User: A phenylalanine is the lone aromatic residue in a site of helices and strands on Pseudomonas general secretion pathway protein M. What makes a nanobody suit this surface?

Target sequence: MRYLQEHAPQVRALQGKPQISIDSAALQGLITGSAAGQSLSIERLDNQSDGGLQVSLQPTDFARLLRWLISLVEQGVRVEEARLKRAEKGLVSTRLLLRNS

Starting nanobody: QVQLQESGGGLVQAGGSLRLSCAASGTSGIILGMGWYRQAPGKEREFVATILSSGLTIYADSVKGRFTISRDNAKNTVYLQMNSLKPEDTAVYYCAVVVRYYGGNGPPDDYWGQGTQVTVSS

Modelled complex:
Amino acid sequence: MRYLQEHAPQVRALQGKPQISIDSAALQGLITGSAAGQSLSIERLDNQSDGGLQVSLQPTDFARLLRWLISLVEQGVRVEEARLKRAEKGLVSTRLLLRNS
Amino acid sequence: QVQLQESGGGLVQAGGSLRLSCAASGTSGIILGMGWYRQAPGKEREFVATILSSGLTIYADSVKGRFTISRDNAKNTVYLQMNSLKPEDTAVYYCAVVVRYYGGNGPPDDYWGQGTQVTVSS
Repeated sequence: MRYLQEHAPQVRALQGKPQISIDSAALQGLITGSAAGQSLSIERLDNQSDGGLQVSLQPTDFARLLRWLISLVEQGVRVEEARLKRAEKGLVSTRLLLRNS
Repeated sequence: QVQLQESGGGLVQAGGSLRLSCAASGTSGIILGMGWYRQAPGKEREFVATILSSGLTIYADSVKGRFTISRDNAKNTVYLQMNSLKPEDTAVYYCAVVVRYYGGNGPPDDYWGQGTQVTVSS
């Protein structure tokens, strides 16, 4: 667990912390909780090996999607990719790649 | 409260270009994002493009590669460069902003401009 981290500046140069297990669980929890709070329906979540999270949403109103994305950015979530496709009735179908920090 | 002034619309032949501008003034809050929507006669309003305060840009698939959104933060102004215009781009284009107010006494949501007409003829 402690990859020689008592040796902070020098150890930091030699080793990185494992980020996937801790960051992935925290990010996924934030995404699922906040999406539910905004009445967004998640279609798929897929953890990436580098700690990112792919999220697919069922079609939704774009203004609702935008408010959710803004709230995530305010909480430190980075949106690395966003693909939006027009769905029926003016809704959007969304696929995102999200990351902490 | 927030005043949005759109400009740049007009009549253009297919294949042509237009540049829309939207200047926001009178804001007593923080602008979190600015963007464009459009509505053709008899159709529902649809998303076109947005730019967040983080710099993230998002485009509808129908305009990706042809339209470019940008901003000038010093002027609180968003631009939409529209290239390779098609007759199906004909619509009233609305600027929208998302504002967070101190004290929370106003709506936290969108403010909309009056719209500017874009007409693309064949």

Expert: Every structure and binding effect here is computed, not measured. Numbering runs sequentially along each chain, without an antibody scheme. Mutations are always in the nanobody, and each design is compared with the baseline, the best so far.

User: The start has no reliable pose, so no contacts to go on. What do L52K and I58P in CDR2 do, with R100K in CDR3?

Expert: The design scores below the start. It has no reliable pose either, so contacts cannot explain the drop.

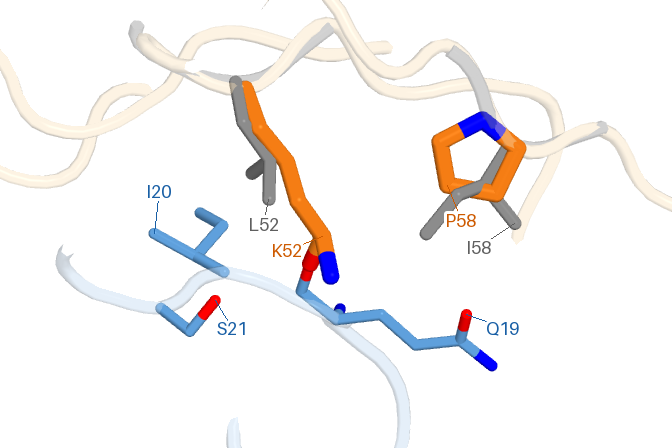
L52K and I58P are shown with target Gln19, Ile20 and Ser21, with old side chains gray, new ones orange and target residues blue. In every panel, a dashed line is a polar contact in that particular model; only those that persist from model to model count as bonds in the text.

User: What about V98T alone, in CDR3?

Expert: It is a better predicted binder and becomes the baseline. A pose emerges, with Thr98 grazing target Leu66 and Ile70. Threonine swaps a methyl for a hydroxyl, but such light contact does not explain the gain.

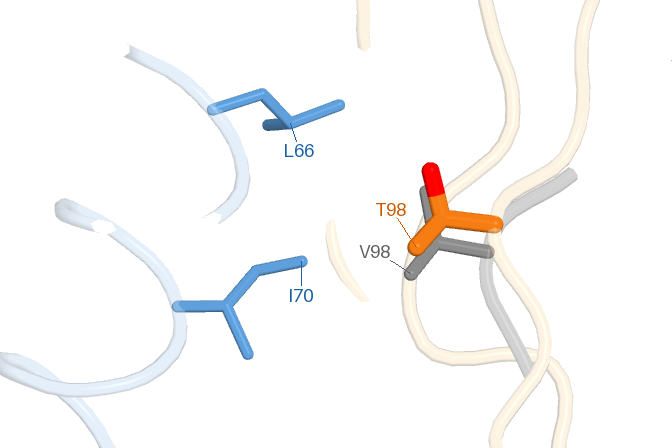
V98T is shown with target Leu66 and Ile70.

User: Asp110 in CDR3 forms a salt bridge with target Arg67. How does D110E fare?

Expert: Far below the baseline, with no dependable pose. The charge is unchanged, so the extra methylene may misplace the carboxylate in this setting.

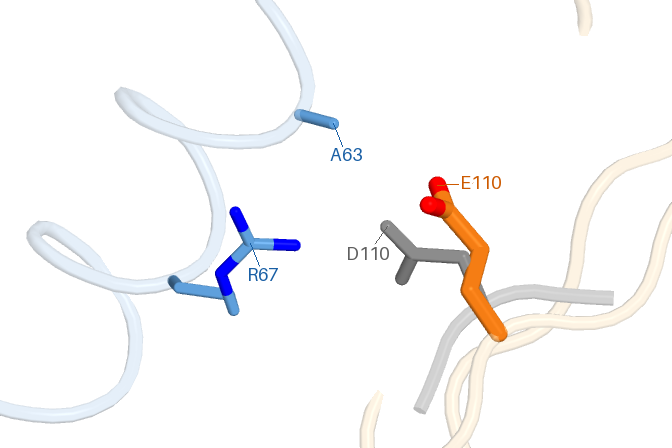
D110E is shown with target Ala63 and Arg67.

User: And T98V with D109H? Thr98 brushes the target helix, while Asp109 has no lasting contact.

Expert: This is a poorer predicted binder. Val98 packs against target Leu66 and Ile70, and His109 finds no partner. In the framework, Asp61 loses target Arg83 and Leu84, and Lys64 loses its hydrogen bond to the backbone of target Ala82. Those losses may outweigh the closer packing.

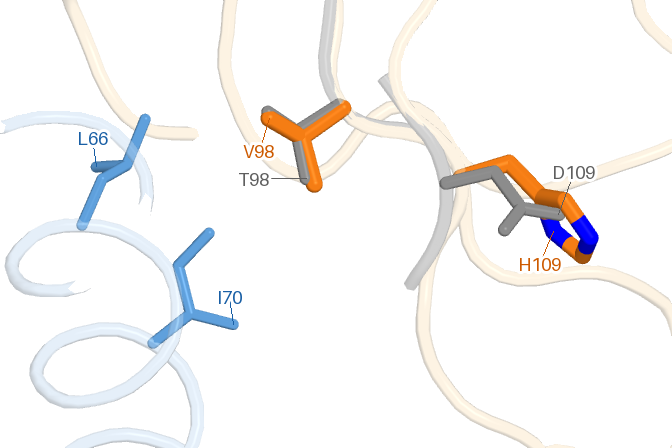
T98V and D109H are shown with target Leu66 and Ile70.

User: Leu32 in CDR1 rests on target Ile70. In CDR2, Ser54 skims target Val73 and Leu56 lies against target Val79. What comes of L32S, S54V and L56I?

Expert: The design scores far below the baseline, and its pose is uncertain. Serine removes a hydrophobic side chain from Ile70, a plausible cost, though the three effects cannot be separated.

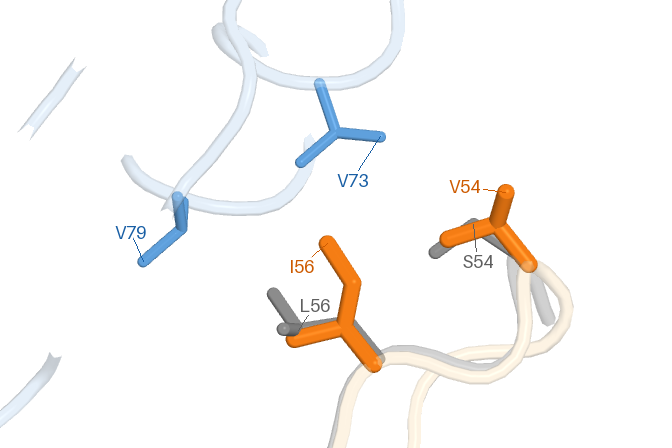
L56I and S54V are shown with target Val73 and Val79.

User: Ile58 packs against target Leu84, and Asp110 pairs with target Arg67. What if I58L accompanies D110E?

Expert: The pair scores far above the baseline and replaces it. Leu58 packs against target Leu69 and Phe62, the site's phenylalanine. Glu110 only grazes target Ala63, without the salt bridge, and the nanobody's Asp61 lets go of target Arg83 and Leu84. Since D110E alone does badly on the same baseline, I58L probably drives the gain. Leucine branches farther from the backbone than isoleucine, which may suit this hydrophobic patch.

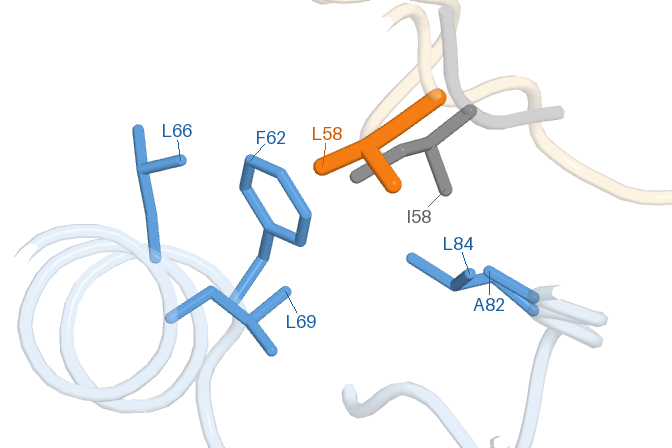
I58L is shown with target Phe62, Leu66, Leu69, Ala82 and Leu84.

User: How about T98V with G104S? Thr98 still lightly meets target Leu66 and Ile70, and Gly104 in CDR3 has no steady partner.

Expert: That makes a much poorer predicted binder. Val98 packs against target Ile70, and Ser104 gains nothing. Either could be responsible, though every comparison so far favors threonine over valine at 98.

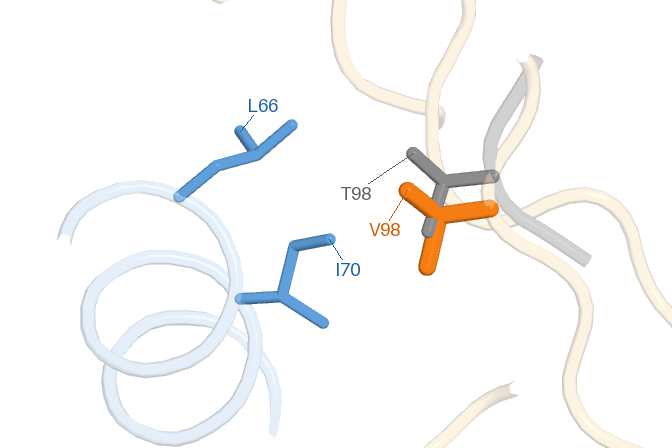
T98V is shown with target Leu66 and Ile70.

User: And G104R alone, at that same contact-free glycine?

Expert: It scores below the baseline. Arg104 makes no lasting contact, so the interface offers no explanation. The loop may need glycine's flexibility.

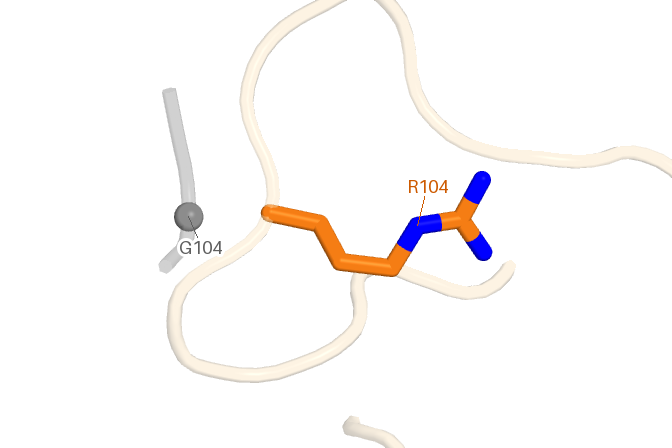
G104R is shown with no target residue close enough to draw.

User: Arg100 forms a salt bridge with target Glu74, while Ser28 and Tyr102 have no stable contacts. What do S28Y, R100A and Y102R give?

Expert: A far poorer predicted binder, lacking a reliable pose. Alanine cannot pair with Glu74, a likely cost, although the other mutations may contribute.

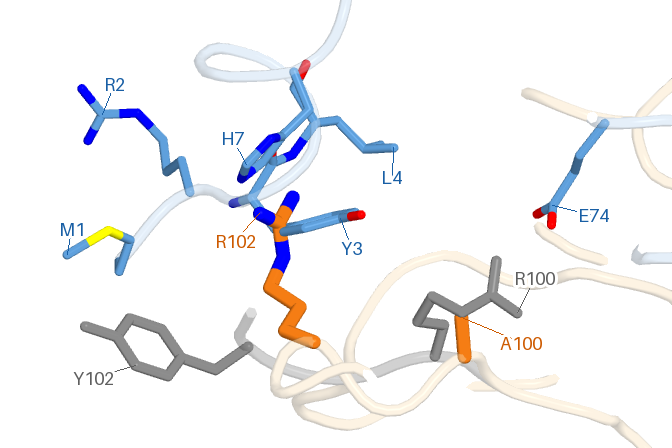
R100A and Y102R are shown with target Glu74 and N-terminal residues including Arg2 and Tyr3.

User: In CDR2, Thr50 sits against target Leu66, and Ser54 just reaches target Val73. What about T50S with S54R?

Expert: The design falls far below the baseline and has no settled pose. Serine drops a methyl that may pack on Leu66, and arginine brings bulk and charge beside a valine. Either could hurt.

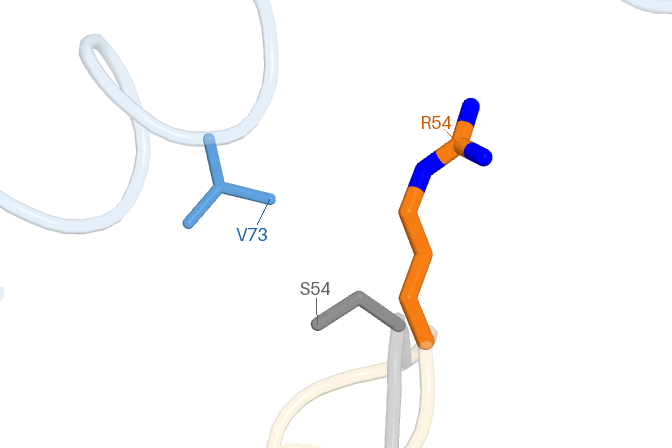
S54R is shown with target Val73.

User: Neither Ser28 nor Gly29 in CDR1 holds on to the target. What happens with S28G and G29F?

Expert: They score above the baseline, and both carry forward. Neither new residue makes steady contact, so any benefit is probably indirect, perhaps through loop shape.

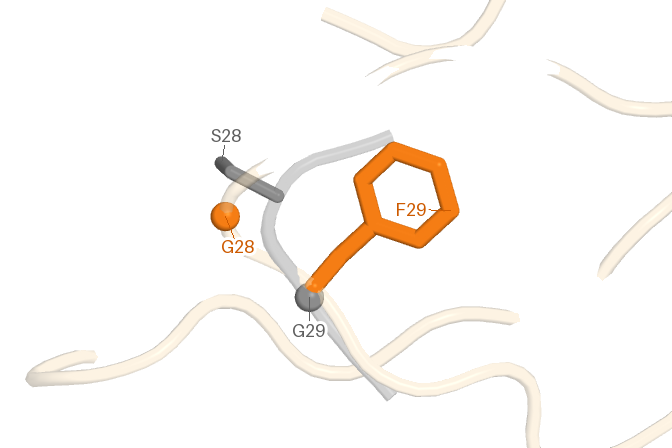
S28G and G29F are shown with no target residue close enough to draw.

User: Leu52 packs against target Leu66 and Ile70, and Tyr59 brushes target Leu84. How do L52Y and Y59N do?

Expert: Predicted binding is much poorer, and the pose becomes uncertain. A tyrosine ring may be too large for leucine's place on the helix, but Y59N could share the blame.

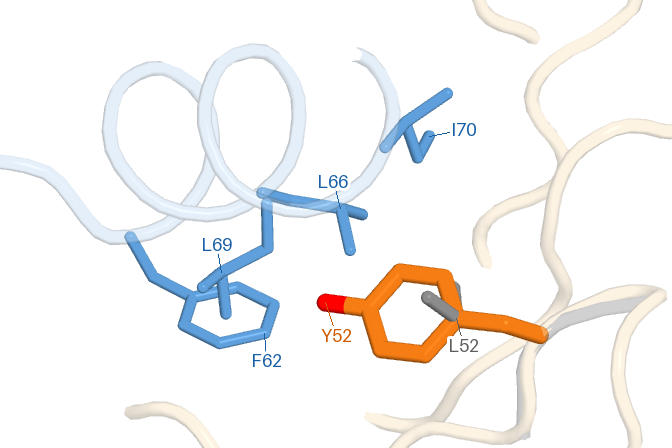
L52Y is shown with target Phe62, Leu66, Leu69 and Ile70.

User: What does R100P do alone, at the salt bridge to target Glu74?

Expert: It scores far below the baseline, without a trustworthy pose. Proline removes the charge and constrains the backbone, and both may matter.

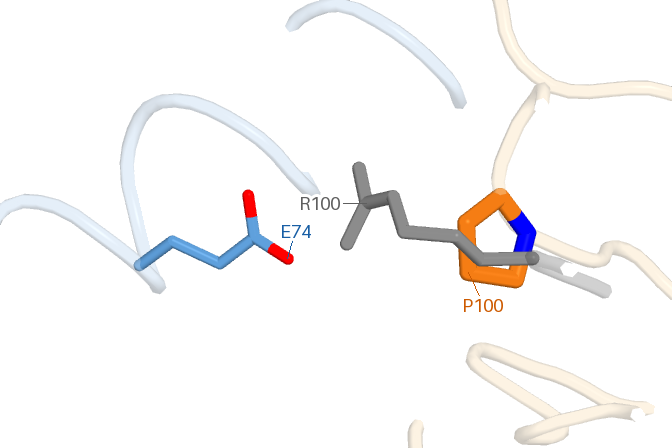
R100P is shown with target Glu74.

User: Suppose that bridging arginine becomes lysine, R100K, alongside P108R? Pro108 in CDR3 leans on target Arg67.

Expert: The result is a far poorer predicted binder. Neither new residue keeps a steady contact. Lysine may lack the reach and geometry to pair with target Glu74, and Arg108 may be repelled by target Arg67.

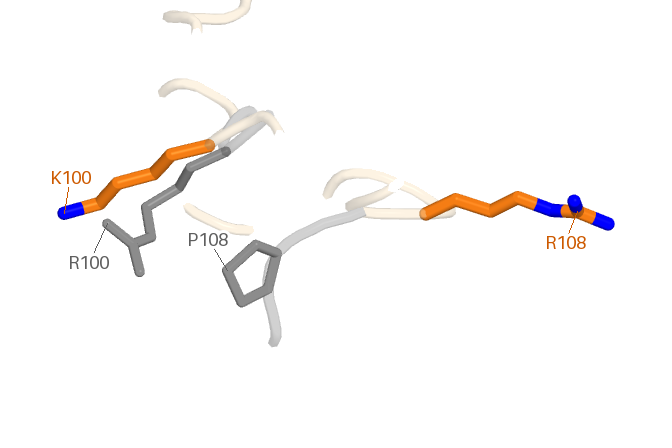
P108R and R100K are shown with no target residue close enough to draw.

User: And Y59V with P108Y, where the old residues graze target Leu84 and pack on target Arg67, respectively?

Expert: The design scores about level with the baseline, which stays. Val59 still grazes Leu84, and the nanobody's Asp61 regains that residue. Tyr108 packs on target Arg67 and Ile70 and hydrogen bonds to target Glu74. The added contacts bring no net gain, for reasons that are unclear.

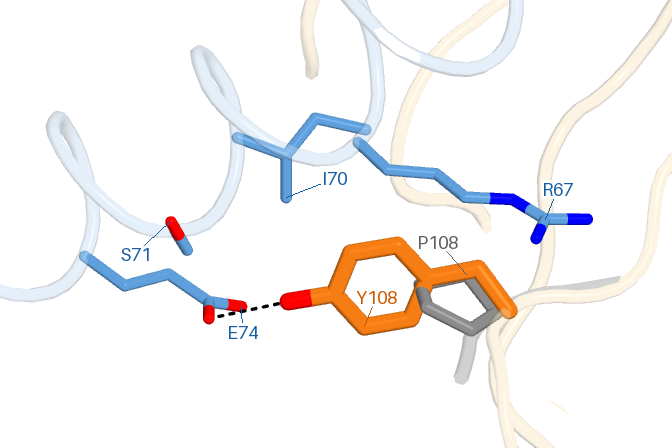
P108Y is shown with target Arg67, Ile70, Ser71 and Glu74.

User: Gly33 in CDR1 has no steady contact, while Pro107 brushes target Arg67 and Pro108 packs on it. What about G33A, P107E and P108L?

Expert: This design scores above the baseline and takes over. Ala33 packs against target Leu66, Leu108 spans target Arg67 and Ile70, and Glu107 has no steady partner. Framework Phe47 also gains target Val92. Fuller hydrophobic coverage plausibly helps, but no single mutation can claim the credit.

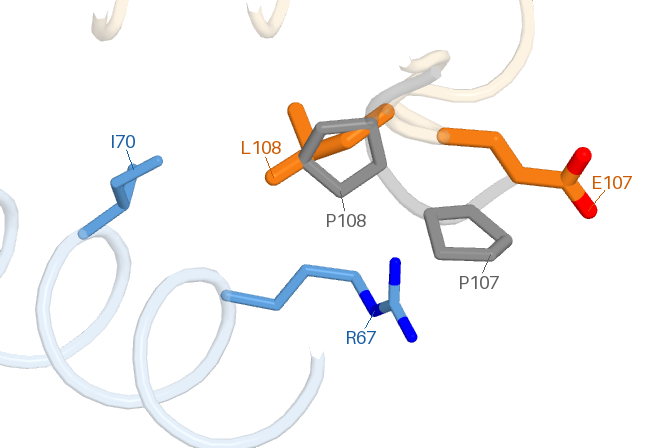
P108L and P107E are shown with target Arg67 and Ile70.

User: Which design is best overall?

Expert: That last one, carrying S28G, G29F, G33A, I58L, V98T, P107E, P108L and D110E. It is a far better predicted binder than the start, with a confidently modelled interface.

Final nanobody: QVQLQESGGGLVQAGGSLRLSCAASGTGFIILAMGWYRQAPGKEREFVATILSSGLTLYADSVKGRFTISRDNAKNTVYLQMNSLKPEDTAVYYCAVTVRYYGGNGELDEYWGQGTQVTVSS

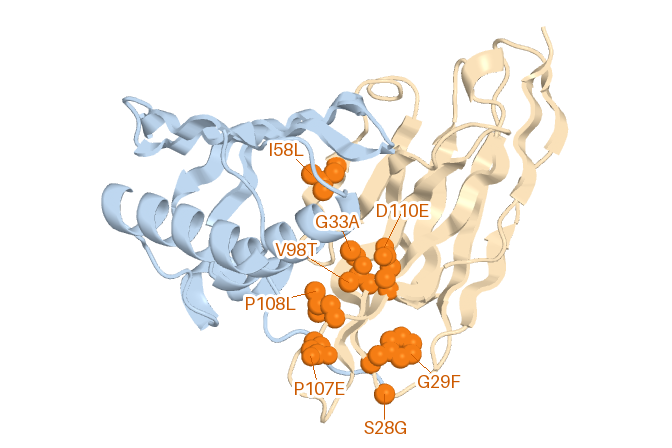
The final complex is shown with the target pale blue, the nanobody pale orange and side chains that differ from the start as orange spheres.

User: So what does this target want from a binder?

Expert: The predictions favor hydrophobic cover for the target helix bearing Phe62, Leu66, Leu69 and Ile70. The nanobody supplies it with leucines at 32, 52, 58 and 108, small Ala33, Thr50 and Thr98, and aromatic Tyr37 and Phe47. Its Leu56 covers target Val79.

Polar contacts border that core. Nanobody Arg100 pairs with target Glu74, and Glu46 with target Arg86. Nanobody Asp61 pairs with target Arg83 and bonds backbone to backbone with target Leu84, while Lys64 bonds to the backbone of target Ala82.

The predictions disfavor replacing the nanobody's Arg100 or Gly104, or restoring valine at 98. On weaker evidence, from combined mutations, they also argue against serine at 32 or 50, lysine or tyrosine at 52, and arginine at 54 or 108.